# Refining a minibinder against holo-[acyl-carrier-protein] synthase

Bacterial holo-[acyl-carrier-protein] synthase activates acyl carrier protein by attaching a phosphopantetheine arm. The site considered here consists mostly of β-strands, with exposed hydrophobic side chains bordered by charged ones.

Target sequence: MIIGIGTDIVVIDRINAAITRFGDRFLRRIFTDGEISQAQKRKSPDTGPDTGPDTGPDTGSDTGPNARFYAMRFAAKEAAWKALSPGRDQGVGWRDFEVISNPDGSPGLLFHGRAAGVFETMTNGKGKTSLSLSDDGGFALAFVVLSAS

Starting binder, 68 residues: MRGSFSVVVSGEDDKETLIKFAEALAKELKKMPGKERKRIKKKILQAMSNLLSDEDFDFFAKEFKKLL

Predicted starting complex, target first:
């Protein structure tokens, strides 16, 4: 049984601009430590000034490929919020949604804290999350289906 | 373009939920230029084919295409 469906489309350059302007404060407000750690693992090792993607107009070139990564996760959290449809007063926040990598490499979605509580209540503890991530032409796209058996 | 897609949490059944979702998506896609609309339509269909059962996807795709 489908409980909720959500989608979001995010302009990657908006996320890149937020990272450039606010840096770590933006990342820590939106993304879990696990998501930030995963983003860092996908980059080239930082072994010196000439090894990182720190060139170009966006000097946070370590955020260029990371901007796409974060934009997809941002879109995923927005899609998850829409699918869950919590009340504004239930205190569900950005870090209540975490995008993980499943063992087969596909993206997965975990709910934490108050989002987990809302989802368990909606599904009587029998809920399933399904997530699709992609990008196209400077956009990040996310689709979430919440279901219960 | 700010992820303005709406989600319907409650329909009487899965088919009503899928119709409401297709309607919300079509409404948002009609705001886009033709080339972008075509690309995003393909992405939506690909995602839904991966996320839905074959029966639910066939129903969704049929209704979604009618609206566009």
């Amino acid at each position: 049984m489908i409980i909720g469906i959500g989608t979001d489309i995010v302009v990657i350059d908006r996320i890149n601009a937020a990272i450039t302007r606010f840096g770590d404060r933006f990342l820590r407000r939106i993304f879990t430590d696990g998501e930030i750690s995963q983003a860092q693992k996908r980059k080239s090792p930082d072994t010196g000034p000439d090894t990182g993607p720190d060139t170009g107009p966006d000097t946070g070139s370590d955020t260029g490929p990371n901007a796409r990564f974060y934009a997809m996760r941002f879109a995923a959290k927005e899609a998850a919020w829409k699918a869950l449809s919590p009340g504004r007063d239930q205190g569900v926040g950005w870090r209540d949604f975490e995008v993980i990598s499943n063992p087969d490499g596909s993206p997965g979605l975990l709910f934490h804290g108050r989002a987990a509580g809302v989802f368990e209540t909606m599904t009587n503890g029998k809920g399933k999350t399904s997530l699709s991530l992609s990008d196209d032409g400077g956009f990040a796209l996310a689709f979430v289906v919440l279901s219960a058996s | 373009m700010r992820g303005s897609f709406s989600v319907v949490v409650s329909g009487e059944d899965d088919k009503e939920t899928l119709i409401k979702f297709a309607e919300a998506l079509a409404k948002e896609l009609k705001k886009m230029p033709g080339k972008e609309r075509k690309r995003i339509k393909k992405k939506i269909l690909q995602a839904m084919s991966n996320l839905l059962s074959d029966e639910d996807f066939d129903f969704f795709a049929k209704e979604f295409k009618k609206l566009l």

The binder meets this site with its first strand and two helices. Each step makes one or more substitutions in the current lead, the best design so far. All structures and effects on binding are a prediction model's presumably sensible guesses, not measurements.

## The rim of the helical face

The first step, Leu52Met in the loop after the binder's second helix, makes computed binding go down. Leucine lightly brushes target Ile2 and Val145, while methionine finds no stable partner, and binder Glu36 and Ile40 lose their packing too. A branched side chain may settle better here than a flexible one.

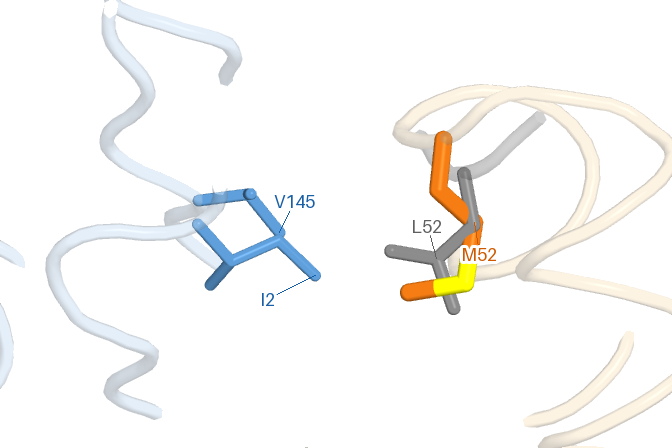
Leu52Met beside target Ile2 and Val145, with the old side chain gray, the new one orange and target residues blue. Here and below, any dashes link polar atoms that lie close in one sampled model; the text goes by what most predictions agree on, which may be fewer bonds.

Arg2Lys in the strand and Leu25Phe in the first helix are together predicted to be tolerated, without gain. Lysine only grazes target Arg14. The new ring reaches target Thr7 and Phe143, but binder Ile40 leaves target Leu141, perhaps cancelling any benefit. Neither substitution is kept.

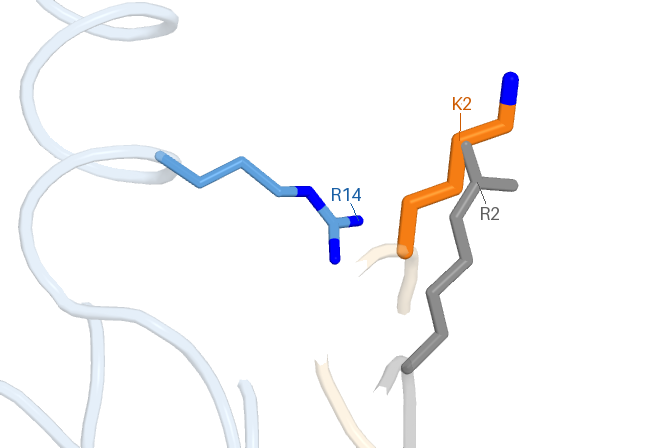
Arg2Lys near target Arg14.

Leu52Thr comes out behind in the prediction. The short, polar threonine gives up leucine's light contacts, and binder Met48 slips off target Phe143. Branching alone seems insufficient without leucine's hydrophobic reach, and the starting design remains the current lead.

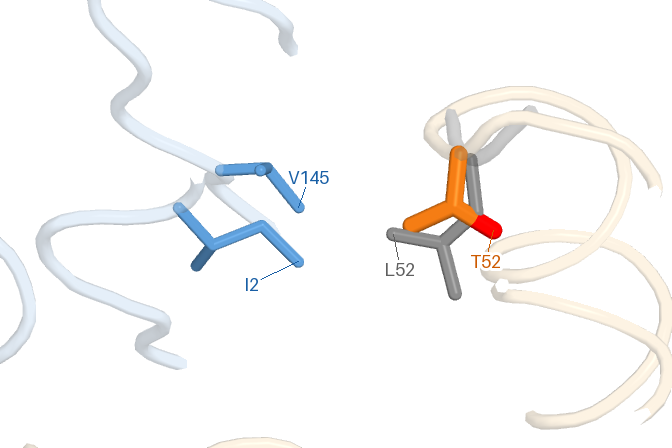
Leu52Thr with target Ile2 and Val145.

## The strand and its neighboring helices

With Met1Gln at the binder's N-terminus and Ser6Gly in its strand, computed binding goes up, and both are kept. The new residues make only faint contacts, but binder Ser4 now hydrogen-bonds to target Asp8, binder Phe5 pairs its backbone with target Thr7, and binder Val8 meets target Ser85. The strand appears better seated, though neither substitution can be credited alone.

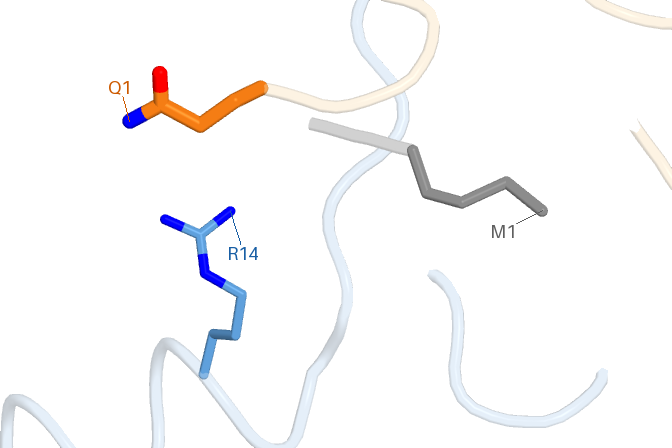
Met1Gln near target Arg14, with the old binder laid onto the new pose.

Phe21Met, in the first helix, is predicted to be severely damaging. The ring spans target Ile5 and Thr7, whereas methionine holds only Ile5. Binder Val9 also loses its backbone hydrogen bond to target Ile3, suggesting that the broad, rigid ring helps support the neighboring strand.

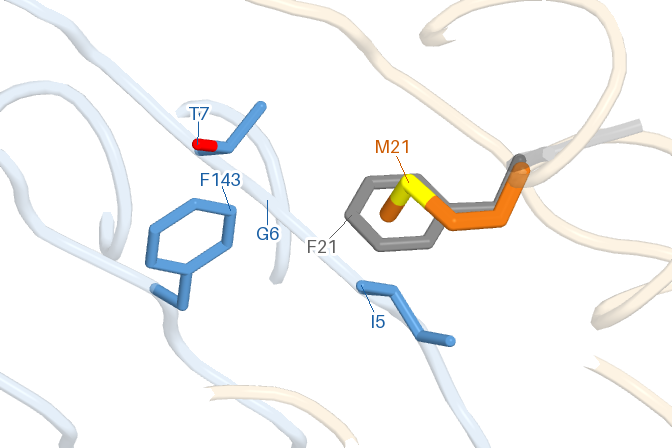
Phe21Met against target Ile5, Gly6, Thr7 and Phe143.

Ile44Thr, in the second helix, comes out ahead in the prediction and enters the current lead. Both side chains are β-branched and rest against target Phe143, so the contacts do not explain why the smaller, more polar one is preferred.

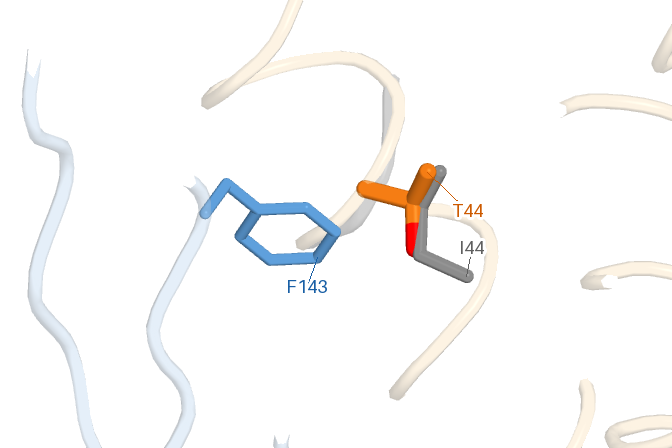
Ile44Thr beside target Phe143.

Combining Ser4Ala in the strand, Glu36Met in the second helix and Leu52Trp in the loop sends computed binding sharply down. Alanine removes a hydroxyl near target Asp8, while methionine keeps the contact with target Phe139. Tryptophan extends beyond target Val145 to Ile2 and Ile5, but binder Leu51 loses target Leu131. Crowding is one possible cause, though the three effects cannot be separated.

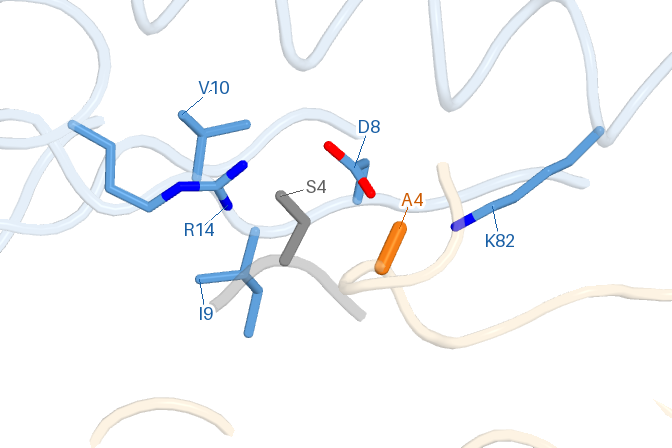
Ser4Ala among target Asp8, Ile9, Val10, Arg14 and Lys82.

## Across the target's sheet

Ala47Gly with Leu51Val, both in the second helix, comes out level with the current lead in the prediction. Both smaller residues withdraw from target Phe143, yet valine still covers target Ser130, Leu131, Ser132 and Val145, which may be enough. The pair is not adopted.

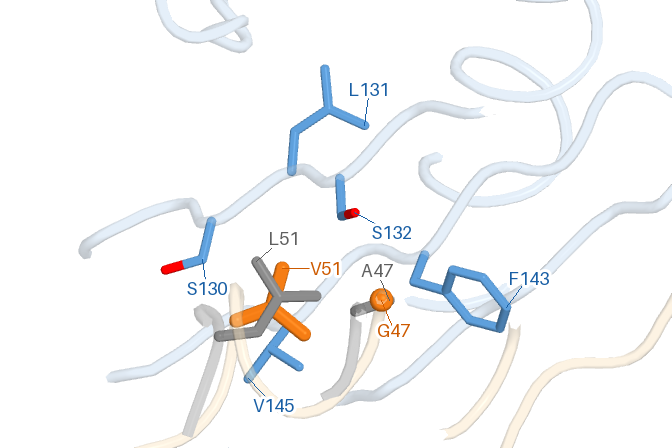
Leu51Val and Ala47Gly over target Ser130, Leu131, Ser132, Phe143 and Val145.

Val8Leu in the strand and Glu36Asp in the second helix leave computed binding about the same and are set aside. Leucine retains target Ser85 but loses Lys82, and aspartate still lies against target Phe139. Each preserves its predecessor's chemical character, which may explain the tolerance.

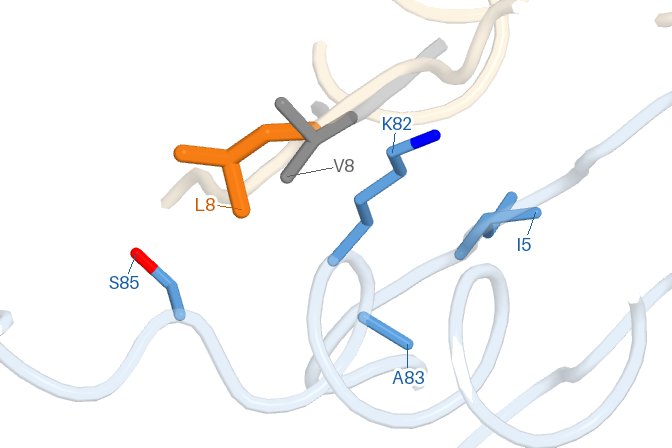
Val8Leu near target Ile5, Lys82, Ala83 and Ser85.

On its own, Ala47Gly is predicted to be neutral, so the current lead stands. Removing the methyl group trades packing against target Phe143 for a glancing contact with Ser132. That methyl therefore seems dispensable.

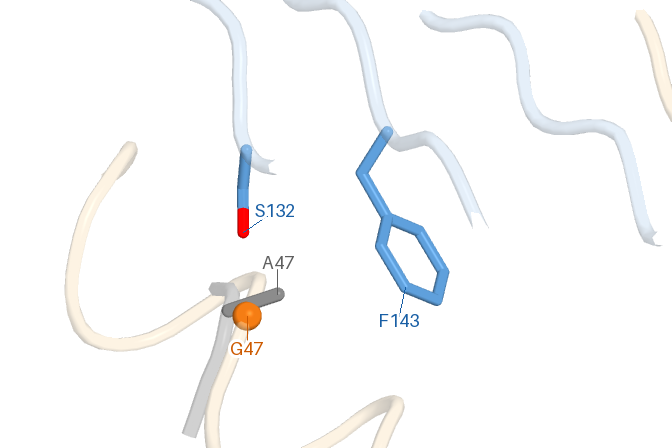
Ala47Gly with target Ser132 and Phe143.

The next step joins Phe5Leu in the strand to Leu18Phe and Phe21Tyr in the first helix; computed binding holds steady, and none is kept. Binder Leu5 touches target Thr7 as well as Ile9, and binder Phe18 reaches target Ile5 as well as Ile2. Tyrosine loses target Phe143 but still spans Ile5 and Thr7, hydrogen-bonding to the latter. This fits a preference for an aromatic ring at position 21.

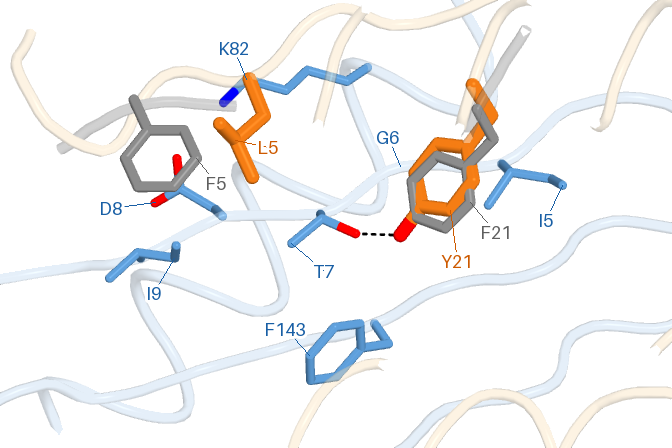
Phe21Tyr and Phe5Leu along target Ile5 through Ile9, with Lys82 and Phe143.

Glu36Gln, Thr44Val and Leu51Phe, all in the second helix, come out far behind in the prediction. Glutamine loosens the contact with target Phe139, while the other two keep their partners. Binder Met48 loses target Phe143, possibly because the bulky Phe51 shifts the helix, but any of the three could contribute.

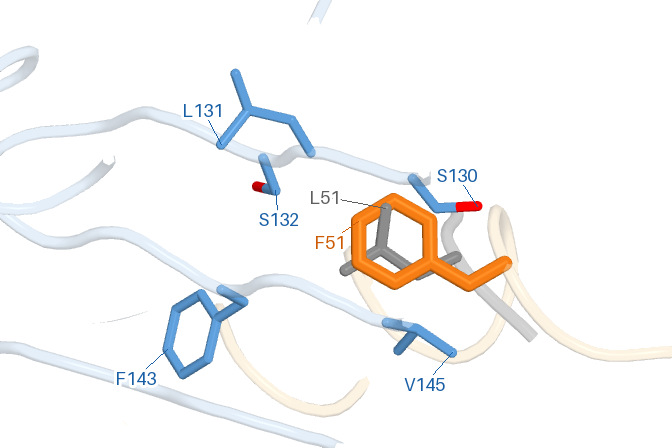
Leu51Phe over target Ser130, Leu131, Ser132, Phe143 and Val145.

## The paired strands and the N-terminus

Gly3Ile in the strand, together with Ala47Gly, is predicted to be advantageous, and both are carried forward. Where binder Gly3 only skims target Ile9, isoleucine nestles against it and forms a backbone hydrogen bond. Binder Gln1 also gains a hydrogen bond to target Glu78, while binder Gly47 again lets go of target Phe143. Since Ala47Gly alone is neutral, the gain probably comes from isoleucine, whose β-branching suits a strand.

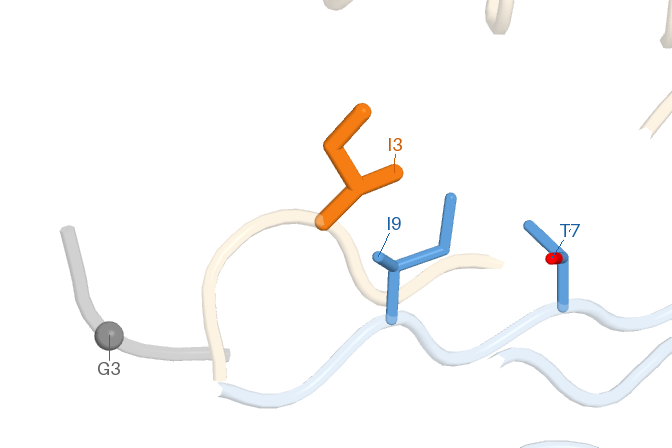
Gly3Ile beside target Thr7 and Ile9, with the old binder laid onto the new pose.

Phe5Val in the strand, Val9Ala just beyond it and Leu51Val in the second helix make computed binding go up, giving a new current lead. Binder Val5 stops packing against target Thr7 but keeps their backbone bond, binder Ala9 preserves the contacts with target Ile3, and binder Val51 and Phe21 release target Phe143. Meanwhile binder Val7, Phe21 and Leu25 settle onto target Ile5, Gly6 and Thr7, respectively. The smaller side chains may collectively allow a closer fit.

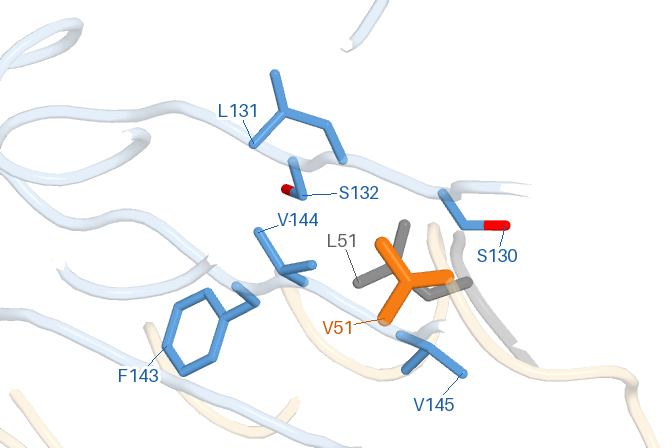
Leu51Val with target Ser130 through Ser132 and Phe143 through Val145.

Arg2Thr with Asp14Asn, in the strand and first helix, is predicted to be tolerated but is not retained. Threonine loses the backbone bond to target Ile9 and the contact with Phe139, which binder Met32 now touches, perhaps in compensation. Asparagine leaves target Met1 but still hydrogen-bonds to the backbone of Ile2, an interaction that needs no charge.

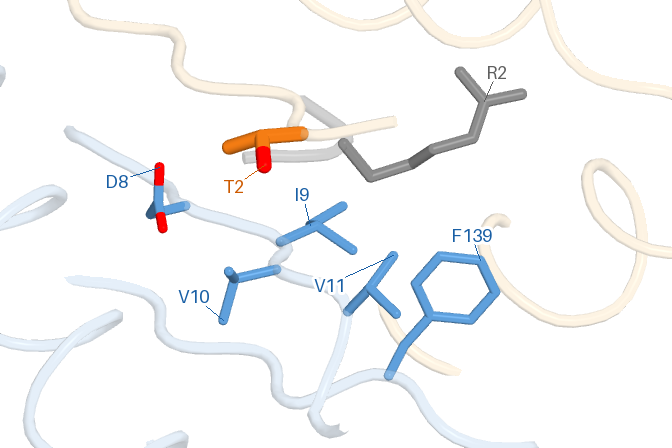
Arg2Thr near target Asp8, Ile9, Val10, Val11 and Phe139.

Computed binding goes down with Val5Asn. The backbone bond to target Thr7 survives, but binder Val7 and Leu25 lose their hold on target Ile5 and Thr7. Polar asparagine favors strands less than valine does and may unsettle the surrounding packing, so valine stays.

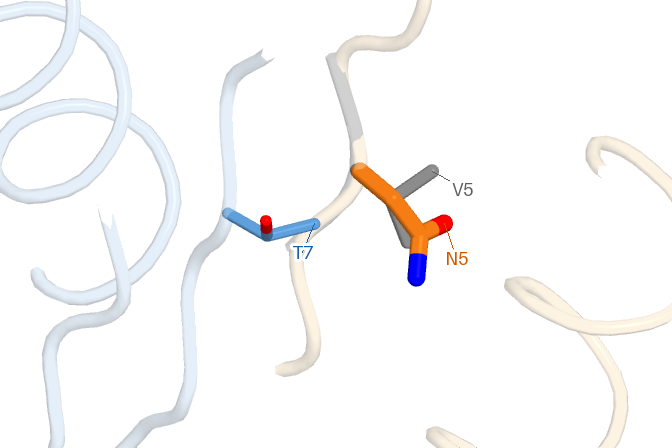
Val5Asn beside target Thr7.

Arg2Lys, now alone, ties with the current lead in the prediction and is not kept. Lysine exchanges the contacts with target Ile9 and Phe139 for a salt bridge to Glu78. It also approaches the positive charge of target Arg14, which may offset that attraction.

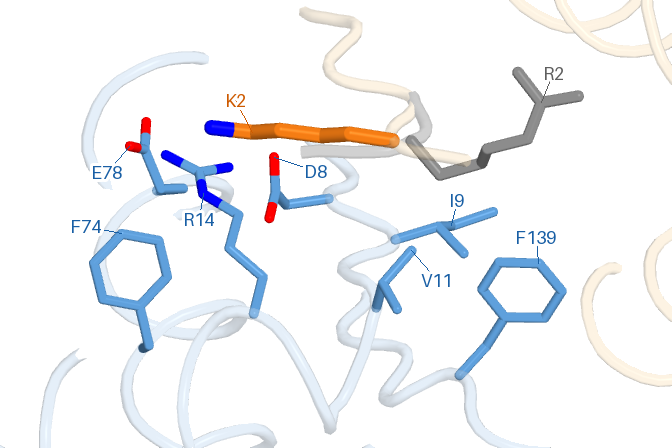
Arg2Lys amid target residues including Ile9, Arg14, Glu78 and Phe139.

Arg2Gln makes little difference to computed binding, and arginine stays. Glutamine hydrogen-bonds to target Asp8, Arg14 and Glu78, and binder Gln1 pairs with the backbone of target Val11. However, position 2 loses target Ile9, and binder Ile3 and Lys43 each shed packing. The polar gains seem only to balance these losses.

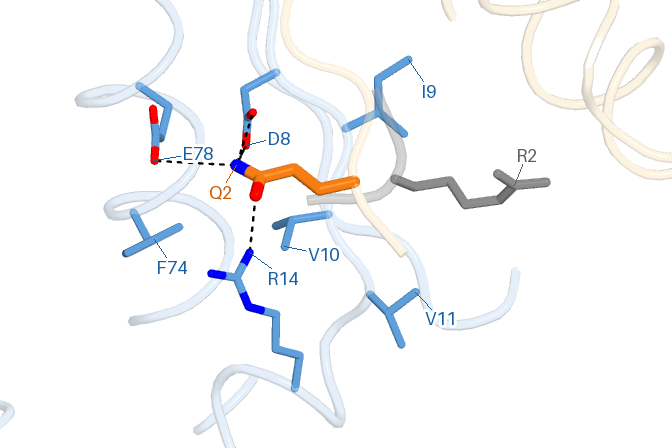
Arg2Gln amid target residues including Asp8, Val10, Arg14 and Glu78.

Gln1His is predicted to be neutral and is not adopted. Histidine gives up the contacts with target Asp8 and Glu78, hydrogen bond included, and merely brushes Ile9. Such bonds may be worth little at a chain end, where water competes for them.

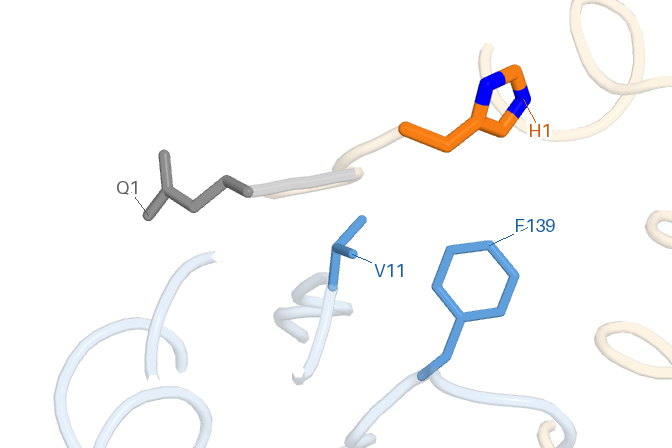
Gln1His with target Val11 and Phe139, with the old binder laid onto the new pose.

## The whole interface

The best design carries Met1Gln, Gly3Ile, Phe5Val, Ser6Gly, Val9Ala, Ile44Thr, Ala47Gly and Leu51Val. It comes out far ahead of the start in the prediction, with a confidently modelled interface.

Final sequence: QRISVGVVASGEDDKETLIKFAEALAKELKKMPGKERKRIKKKTLQGMSNVLSDEDFDFFAKEFKKLL

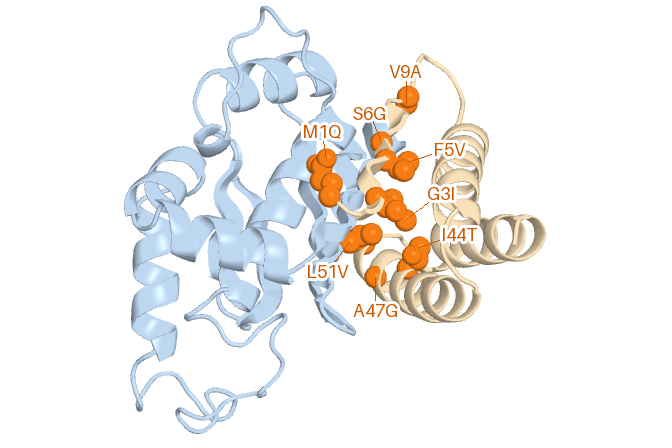
The final complex, with the target pale blue, the binder pale orange and side chains that differ from the start as orange spheres.

The predictions favor a binder strand whose backbone pairs with target Ile3, Ile5, Thr7 and Ile9. Hydrophobic, β-branched residues suit binder positions 3 and 5, while asparagine at 5 is disfavored. Positions 1 and 2 accept several polar side chains, and extra polar contacts from position 2 bring no clear computed gain.

On the binder's helical face, the predictions favor an aromatic ring at 21 over target Ile5 and Thr7, threonine at 44 and methionine at 48 against target Phe143, and valine or leucine at 51 with leucine at 52 near target Val145. They argue against methionine at 21 and methionine or threonine at 52. Large aromatics at 51 or 52 also deserve caution, although that evidence comes only from combined substitutions.